Interviewer: The target is a regulatory LuxR family protein from Shinella: MTSTTQCPLPARLIEIVSLIADGLSAKEIAKRLGISPTTINNYIATAMAITGVHRSTALVATALRKGWIE

The starting nanobody, numbered sequentially along its chain, is: DVQLQESGGGLVQAGGSLRLSCAASGSVSSFYAMGWWRQAPGKEREFVARILRNGGTKLADSVKGRFTISIDSAENTLALQMNRLKPEDTAVYYCFAIDDNEYWGQGTQVTVSS

Predicted starting complex, target first:
């Protein structure tokens, strides 16, 4: 069976992963999105927990493998 | 331990073209993403372009239609083709790459004279 491409991450978390792939730091992402760096770090931690990865850059790898960003 | 080295910068007249290259000490195909940022004196750094391992590209609005980002597998380099250059493109251009870590080059100067 082909795998579903349904993304378990909310759209906001995918947006953050895309910005990580653009080379933004958490502080720059926070400024871009108009929210606190603490909130960004919590979103990243949530995404890592959902996807089972241990580094924020690994979110990019997972998103690429699953087709969540392009 | 990855090293990135930019080349191809220089002085060019407005309307001209330059091609920047970024060589990596490892295979460029192994990174999740590679790209370019730039910084002009007295300004904050600015996103220019990036390419994902799946081939997806993104360019800043200010360079769309003039710049092209690509991977040159034969040369094992990331490239940025810059056409119709304007004085406002004058900056130091930095290459970046992402695997489990983030890597940045030391930059190459691009100067566009009117």
């Amino acid at each position: 069976m082909t795998s579903t491409t349904q993304c378990p991450l909310p759209a906001r978390l995918i947006e953050i992963v895309s910005l990580i792939a653009d080379g933004l730091s958490a502080k720059e992402i926070a400024k871009r999105l108009g929210i606190s760096p603490t909130t960004i770090n919590n979103y990243i931690a949530t995404a890592m927990a959902i996807t089972g990865v241990h580094r924020s850059t690994a979110l990019v790898a997972t998103a690429l493998r699953k087709g969540w960003i392009e | 331990d990855v090293q990135l080295q930019e080349s191809g910068g220089g002085l060019v007249q407005a309307g001209g073209s330059l091609r920047l290259s970024c060589a990596a000490s490892g295979s460029v195909s192994s990174f999740y993403a590679m790209g370019w940022w730039r910084q002009a004196p007295g300004k904050e750094r600015e996103f220019v372009a990036r390419i994902l391992r799946n081939g997806g590209t993104k360019l800043a609005d200010s360079v769309k239609g003039r710049f092209t980002i690509s991977i040159d597998s034969a040369e094992n380099t990331l490239a940025l083709q810059m056409n119709r250059l304007k004085p406002e493109d004058t900056a130091v251009y930095y290459c970046f790459a992402i695997d489990d870590n983030e890597y940045w080059g030391q930059g190459t100067q691009v100067t566009v004279s009117s």

Designer: Every structure and outcome here is computed, and none has been measured.

Interviewer: Would I regret ordering the binder with tyrosine in place of Arg50?

Designer: Probably; predicted binding gets far worse. Arg50, in CDR2, packs against the target's Asp22, forms a salt bridge with it and hydrogen-bonds to the backbone of target Glu70. Neutral tyrosine cannot form that bridge, which may be why the variant has no reliable pose.

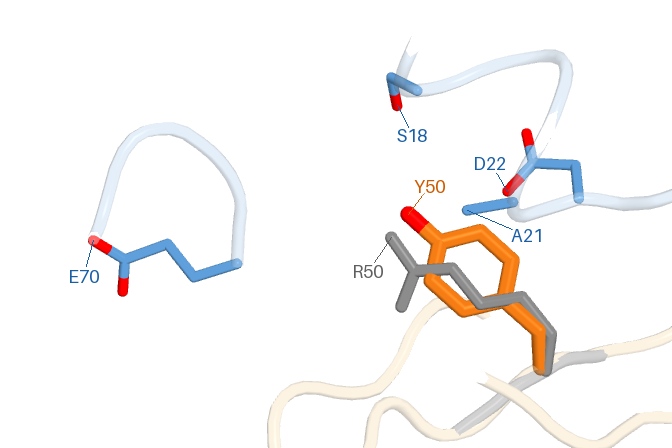
Tyrosine (orange) in place of Arg50 (gray), overlaid on the parent's pose, with target Asp22 and Glu70 in blue. Throughout, dashed lines are the polar contacts of just the one model drawn; only those that persist from model to model count as bonds in the text.

Interviewer: If proline in place of Arg50 were the only difference from the parent, would binding stay the same?

Designer: No, it is predicted to fall sharply, and the placement becomes uncertain. Proline has neither the charge nor the reach for the target's Asp22 and Glu70, and it may also distort the binder's strand.

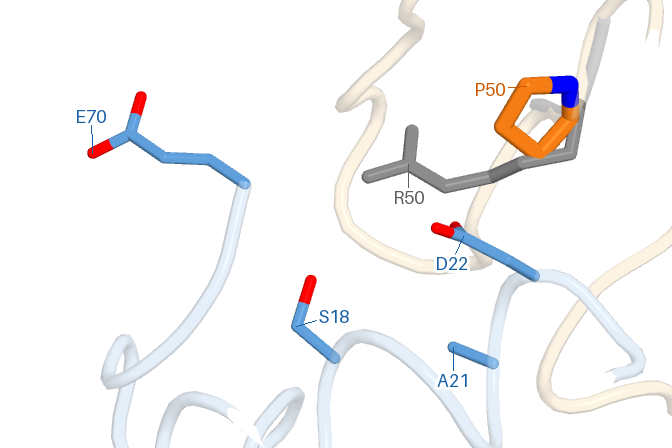
Proline in place of Arg50, overlaid on the parent's pose near target Asp22 and Glu70.

Interviewer: Lysine in place of Arg53, leucine in place of Ile98 and serine in place of Asp99: good idea or bad?

Designer: Bad idea; predicted binding drops. In CDR3, Ile98 packs against the target's Ala21 and Thr57, whereas leucine only grazes Ile20 and Ala21. Ser99 keeps the backbone hydrogen bond to target Thr57, and CDR2 position 53 still just brushes target Leu64. I suspect the looser packing, though no mutation is isolated.

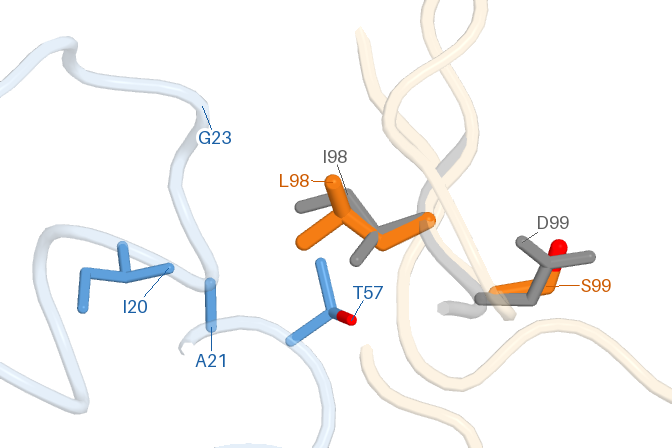
Leucine in place of Ile98 and serine in place of Asp99, with target Ile20, Ala21 and Thr57.

Interviewer: Are leucine in place of Tyr32, aspartate in place of Asn54 and histidine in place of Phe96 an upgrade on the parent?

Designer: No, a large predicted downgrade, without a dependable pose. In the parent, CDR1's Tyr32 covers the target's Val60, Ala61 and Leu64. CDR2's Asn54 contacts target Leu64 and the Ile69 backbone, and CDR3's Phe96 rests on target Asp22 and Gly23. Added charge or polarity could disturb this packing, but I can't apportion blame.

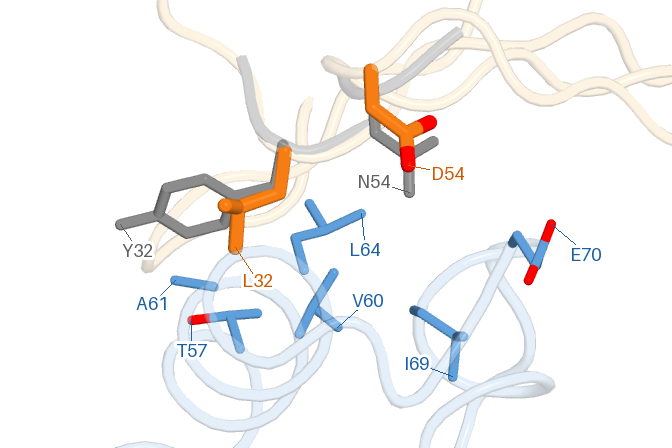
Leucine in place of Tyr32 and aspartate in place of Asn54, overlaid on the parent's pose near target Val60, Leu64 and Ile69.

Interviewer: What happens with aspartate in place of Tyr32, isoleucine in place of Arg50 and tyrosine in place of Leu52?

Designer: Modelled binding gets much weaker, and no clear pose emerges. The variant puts a charge by the target's hydrophobic Val60 and Leu64, removes a salt bridge to its Asp22, and adds bulk where CDR2's Leu52 meets its Leu64, Ile69 and Glu70. Any of these could hurt.

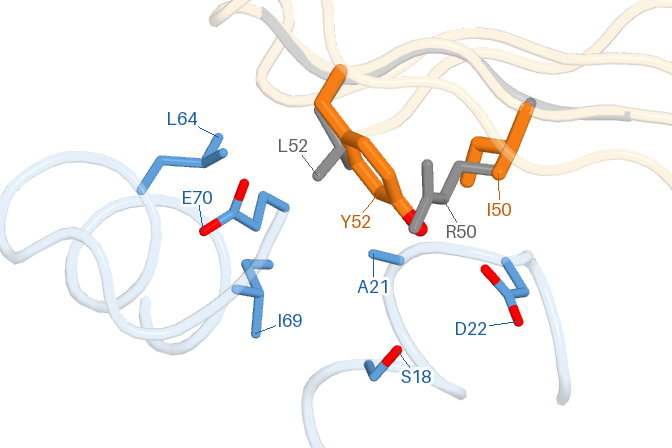
Tyrosine in place of Leu52 and isoleucine in place of Arg50, overlaid on the parent's pose near target Asp22, Leu64 and Glu70.

Interviewer: Say we engineer in lysine in place of Leu52. Gain, loss or no real change?

Designer: A large predicted loss, leaving the pose in doubt. Lysine might seem a match for the target's Glu70, but Leu52 also packs against its Leu64 and Ile69. Those nonpolar neighbors probably suit a branched hydrocarbon better than a charge.

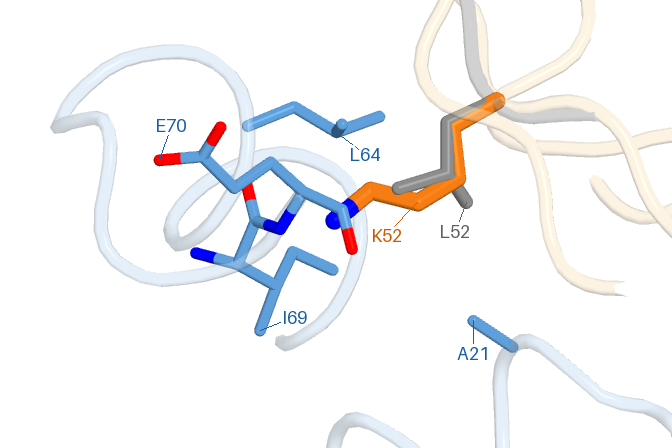
Lysine in place of Leu52, overlaid on the parent's pose near target Leu64, Ile69 and Glu70.

Interviewer: Would I regret isoleucine in place of Met34, glutamine in place of Arg53 and isoleucine in place of Lys58?

Designer: Probably; computed binding is far worse, with no trustworthy placement. CDR1's Met34 has no steady target contact and Arg53 is marginal, but CDR2's Lys58 forms another salt bridge to target Asp22. Losing it is a plausible cause, although changing Met34 could affect the fold.

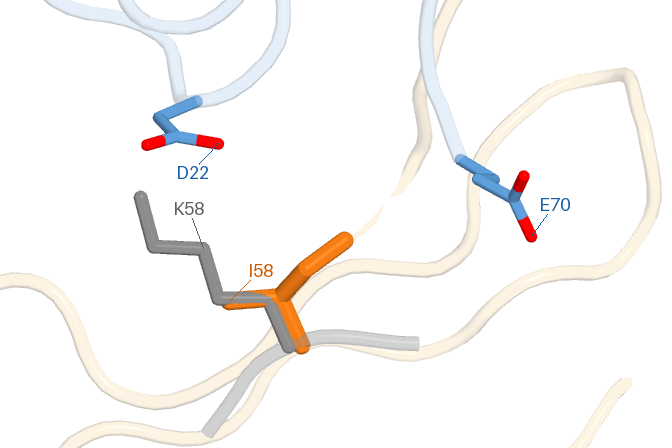
Isoleucine in place of Lys58, overlaid on the parent's pose near target Asp22 and Glu70.

Interviewer: With only threonine in place of Ile98, would binding stay the same?

Designer: No, it is expected to decrease, and the pose is unreliable. Threonine keeps the branching but is smaller and more polar. Given the looser contact of leucine earlier, I infer that the target's Ala21 and Thr57 suit isoleucine's shape as well as its greasiness.

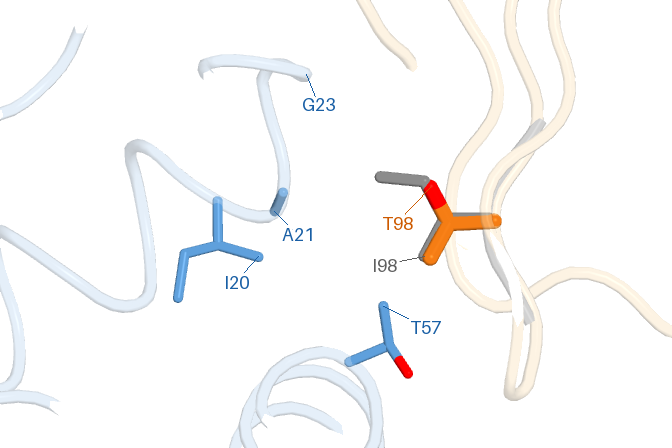
Threonine in place of Ile98, with target Ala21 and Thr57.

Interviewer: Leucine in place of Tyr32, asparagine in place of Asp100 and valine in place of Glu102: good idea or bad?

Designer: Good idea; predicted affinity rises, and this becomes the parent. Leu32 still covers the target's Val60, Ala61 and Leu64, so no ring is required. In CDR3, Asn100 keeps the backbone hydrogen bonds to target Arg55 and Thr57 and adds packing on Arg55. Position 102 shifts its faint contact from target Gly23 to Thr57. The extra packing or shedding two negative charges may help, but the credit belongs to the set.

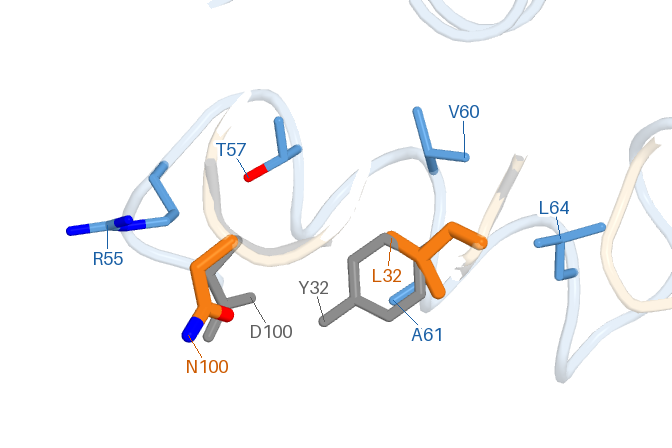
Leucine in place of Tyr32 and asparagine in place of Asp100, with target Arg55, Thr57, Val60 and Leu64.

Interviewer: Is serine in place of Gly56 an upgrade?

Designer: No, it's a predicted downgrade. Serine turns a glancing contact with the target's Glu70 into packing, but the binder's Asn54 loses its packing on target Leu64. Glycine may permit a CDR2 turn that serine shifts, so one contact comes at another's expense.

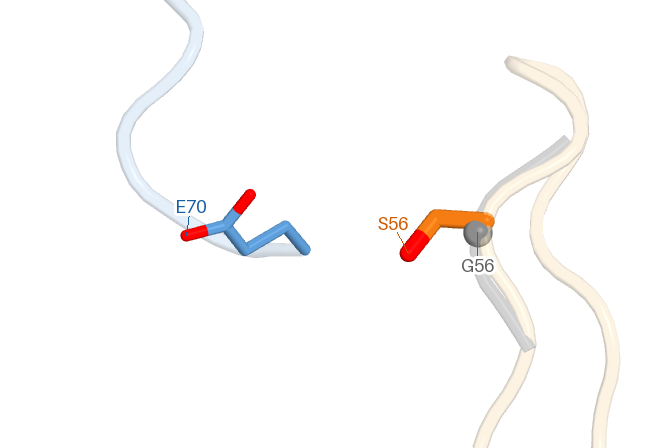
Serine in place of Gly56, with target Glu70.

Interviewer: What happens if we go with histidine in place of Arg50?

Designer: Predicted binding weakens greatly, and the binder has no well-defined position. Histidine is shorter and mostly uncharged at neutral pH, so it probably cannot serve both the target's Asp22 and its Glu70 backbone.

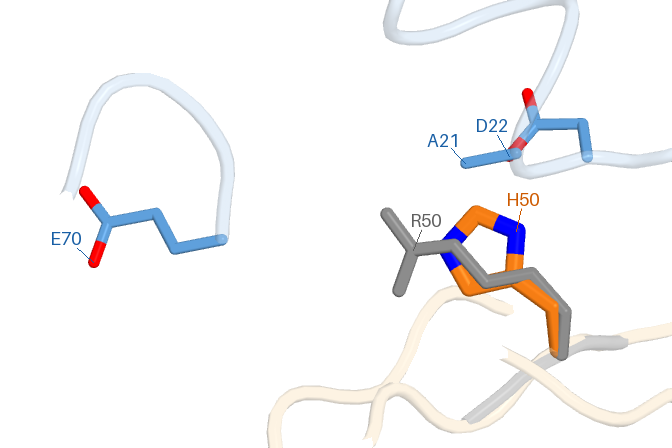
Histidine in place of Arg50, overlaid on the parent's pose near target Asp22 and Glu70.

Interviewer: Say we put arginine in place of Lys58. Gain, loss or no real change?

Designer: No real change is predicted, so the parent keeps lysine. Arginine preserves the salt bridge to the target's Asp22 and trades packing there for a hydrogen bond to its Ser18. The positive charge seems to matter more than which residue supplies it.

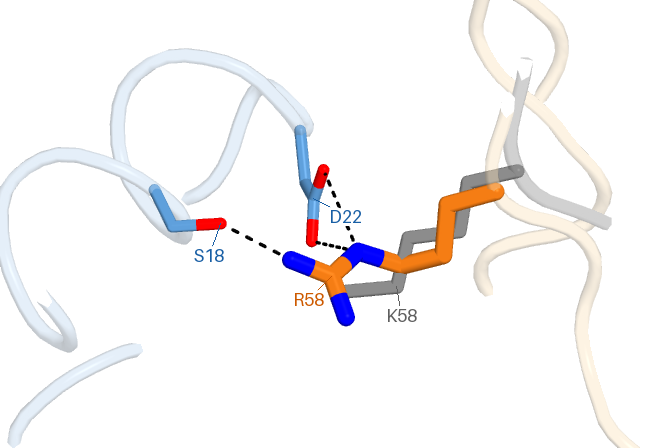
Arginine in place of Lys58, with target Ser18 and Asp22.

Interviewer: Would I regret isoleucine in place of Phe96?

Designer: Probably; modelled binding is much worse, with no convincing pose. Phe96 lies against the target's Asp22 and Gly23. Glycine leaves its backbone exposed, and a broad, flat ring probably covers that better than a branched side chain.

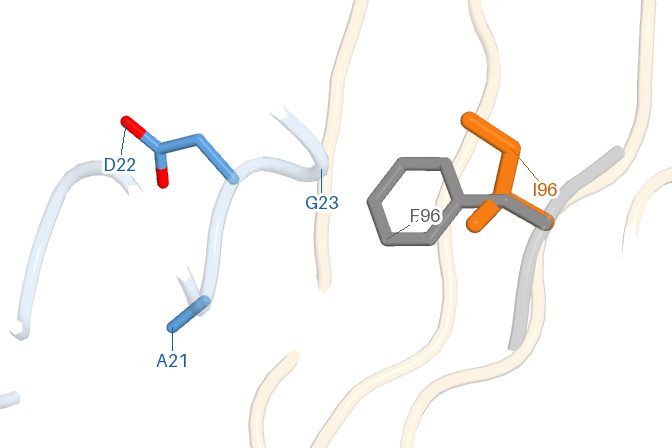
Isoleucine in place of Phe96, overlaid on the parent's pose near target Asp22 and Gly23.

Interviewer: With serine in place of Leu32, glycine in place of Arg53 and glycine in place of Asn54, would binding stay the same?

Designer: No, it is predicted to drop steeply, and the pose is unresolved. Serine offers little to the hydrophobic target patch Leu32 covers, while the glycines remove side chains near target Leu64 and may loosen CDR2. I can't separate those effects.

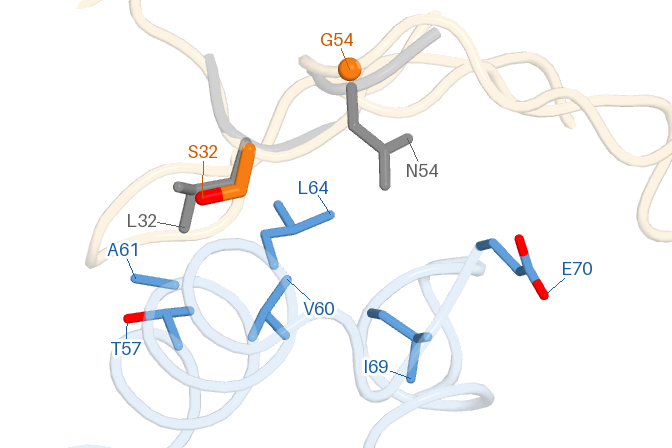
Serine in place of Leu32 and glycine in place of Asn54, overlaid on the parent's pose near target Val60, Ala61 and Leu64.

Interviewer: Valine in place of Ala33, serine in place of Arg53 and tyrosine in place of Asn101: good idea or bad?

Designer: Good idea; computed affinity rises, and all three carry forward. CDR1's Val33 packs on the target's Ala21 and CDR3's Tyr101 on its Arg55, where the old residues made only slight contact. Ser53 remains marginal. The new packing may outweigh what goes: Arg50's packing on target Asp22, Asn54's on target Leu64, and Asp99's backbone bond to target Thr57. Arg50 keeps its salt bridge.

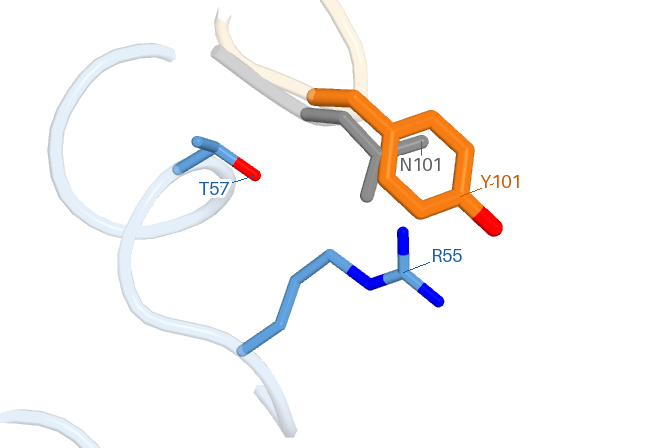
Tyrosine in place of Asn101, with target Arg55 and Thr57.

Interviewer: Are lysine in place of Arg50, glutamine in place of Tyr101 and threonine in place of Val102 an upgrade?

Designer: No, a severe predicted downgrade, with uncertain placement. Lysine keeps the charge but may not span the target's Asp22 and Glu70 as arginine's forked tip does. The variant also removes the ring on target Arg55 and adds polarity near target Thr57, so lysine may not be solely responsible.

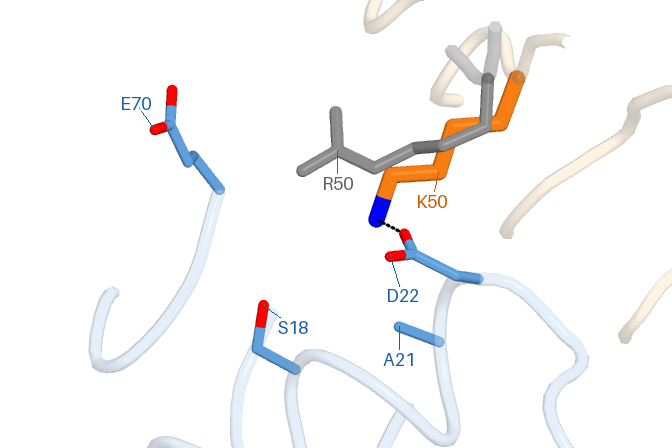
Lysine in place of Arg50, with target Asp22 and Glu70.

Interviewer: What happens with leucine in place of Asp99?

Designer: Predicted binding improves, making this the parent. Both residues only skim the target's Thr57, so the contacts don't explain the gain.

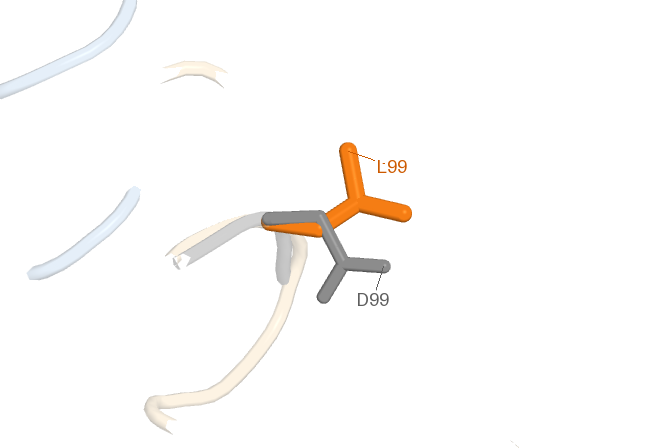
Leucine in place of Asp99, with no target residue close enough to be drawn.

Interviewer: Say we use valine in place of Leu32, phenylalanine in place of Ser53 and asparagine in place of Leu99. Gain, loss or no real change?

Designer: A predicted loss. Val32 keeps the target's Ala61 and Leu64 but trades its Val60 for Arg65. Phe53 packs on target Leu64 and Arg65, while Asn99 stays peripheral. Elsewhere, Val102 gains packing on target Thr57 and Val33 loses it on target Ala21. The lost hydrophobic contacts may be worth more than the new ones, though no mutation is isolated.

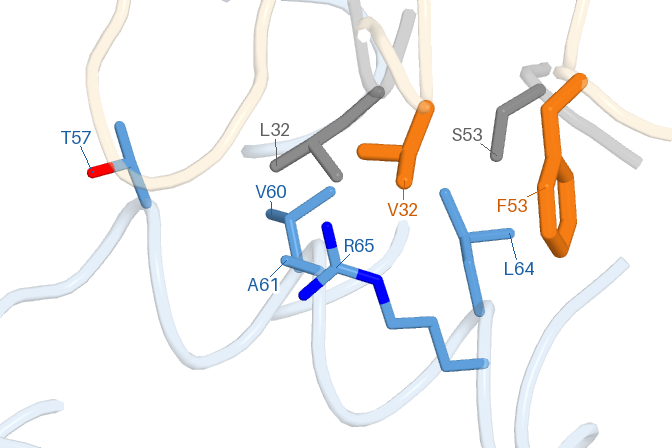
Valine in place of Leu32 and phenylalanine in place of Ser53, with target Val60, Leu64 and Arg65.

Interviewer: Would I regret threonine in place of Leu32, tyrosine in place of Lys58 and tyrosine in place of Asn100?

Designer: Probably; predicted binding is far worse, and no credible pose remains. The variant shrinks the side chain on the target's hydrophobic patch, gives up a salt bridge to its Asp22, and adds bulk where the binder's backbone bonds to target Thr57. Each could contribute.

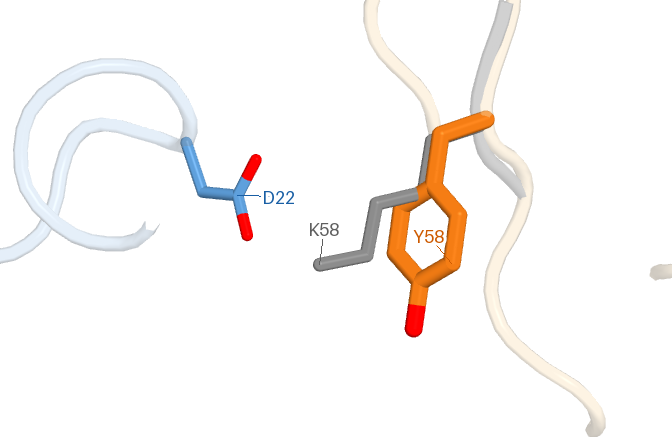
Tyrosine in place of Lys58, overlaid on the parent's pose near target Asp22.

Interviewer: Which design comes out best overall?

Designer: The one carrying Leu32, Val33, Ser53, Leu99, Asn100, Tyr101 and Val102, which is predicted to bind far better than the start, with a confidently modelled interface: DVQLQESGGGLVQAGGSLRLSCAASGSVSSFLVMGWWRQAPGKEREFVARILSNGGTKLADSVKGRFTISIDSAENTLALQMNRLKPEDTAVYYCFAILNYVYWGQGTQVTVSS

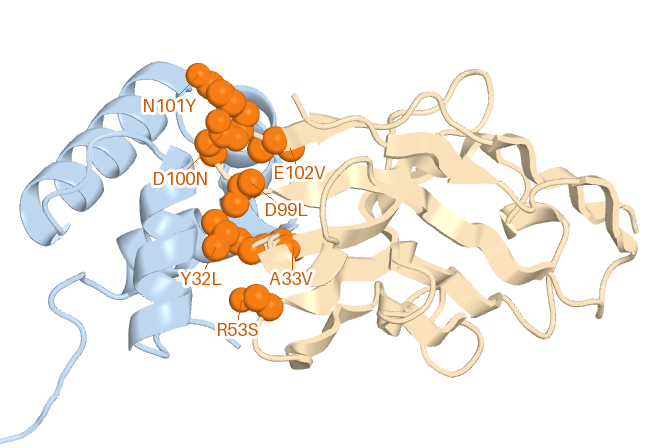
The final complex, with the target pale blue, the binder pale orange and side chains that differ from the start as orange spheres.

Interviewer: What does this target want from a binder?

Designer: The predictions favor positive charge around the target's Asp22, from arginine at binder position 50 and lysine or arginine at 58. They favor Phe96 over target Asp22 and Gly23, Ile98 against target Ala21 and Thr57, and Leu52 against target Leu64. The target's Val60, Ala61 and Leu64 appear to want a sizeable hydrophobic residue such as Leu32, with Val33 covering its Ala21. Asn100 supplies a backbone bond to target Thr57. Leucine beats aspartate at 99 for unclear reasons, and Tyr101's packing on target Arg55 does not persist in the final model.

The framework contributes too, although no variant probes it: Trp37 and Phe47 contact target Asp22, Glu44 pairs with target Lys31, and Arg45 with target Glu28.

The predictions argue against replacing Arg50, Phe96, Ile98 or Gly56, and against lysine at 52. More tentatively, since these come only in combinations, they disfavor a neutral residue at 58 and a small or polar one at 32.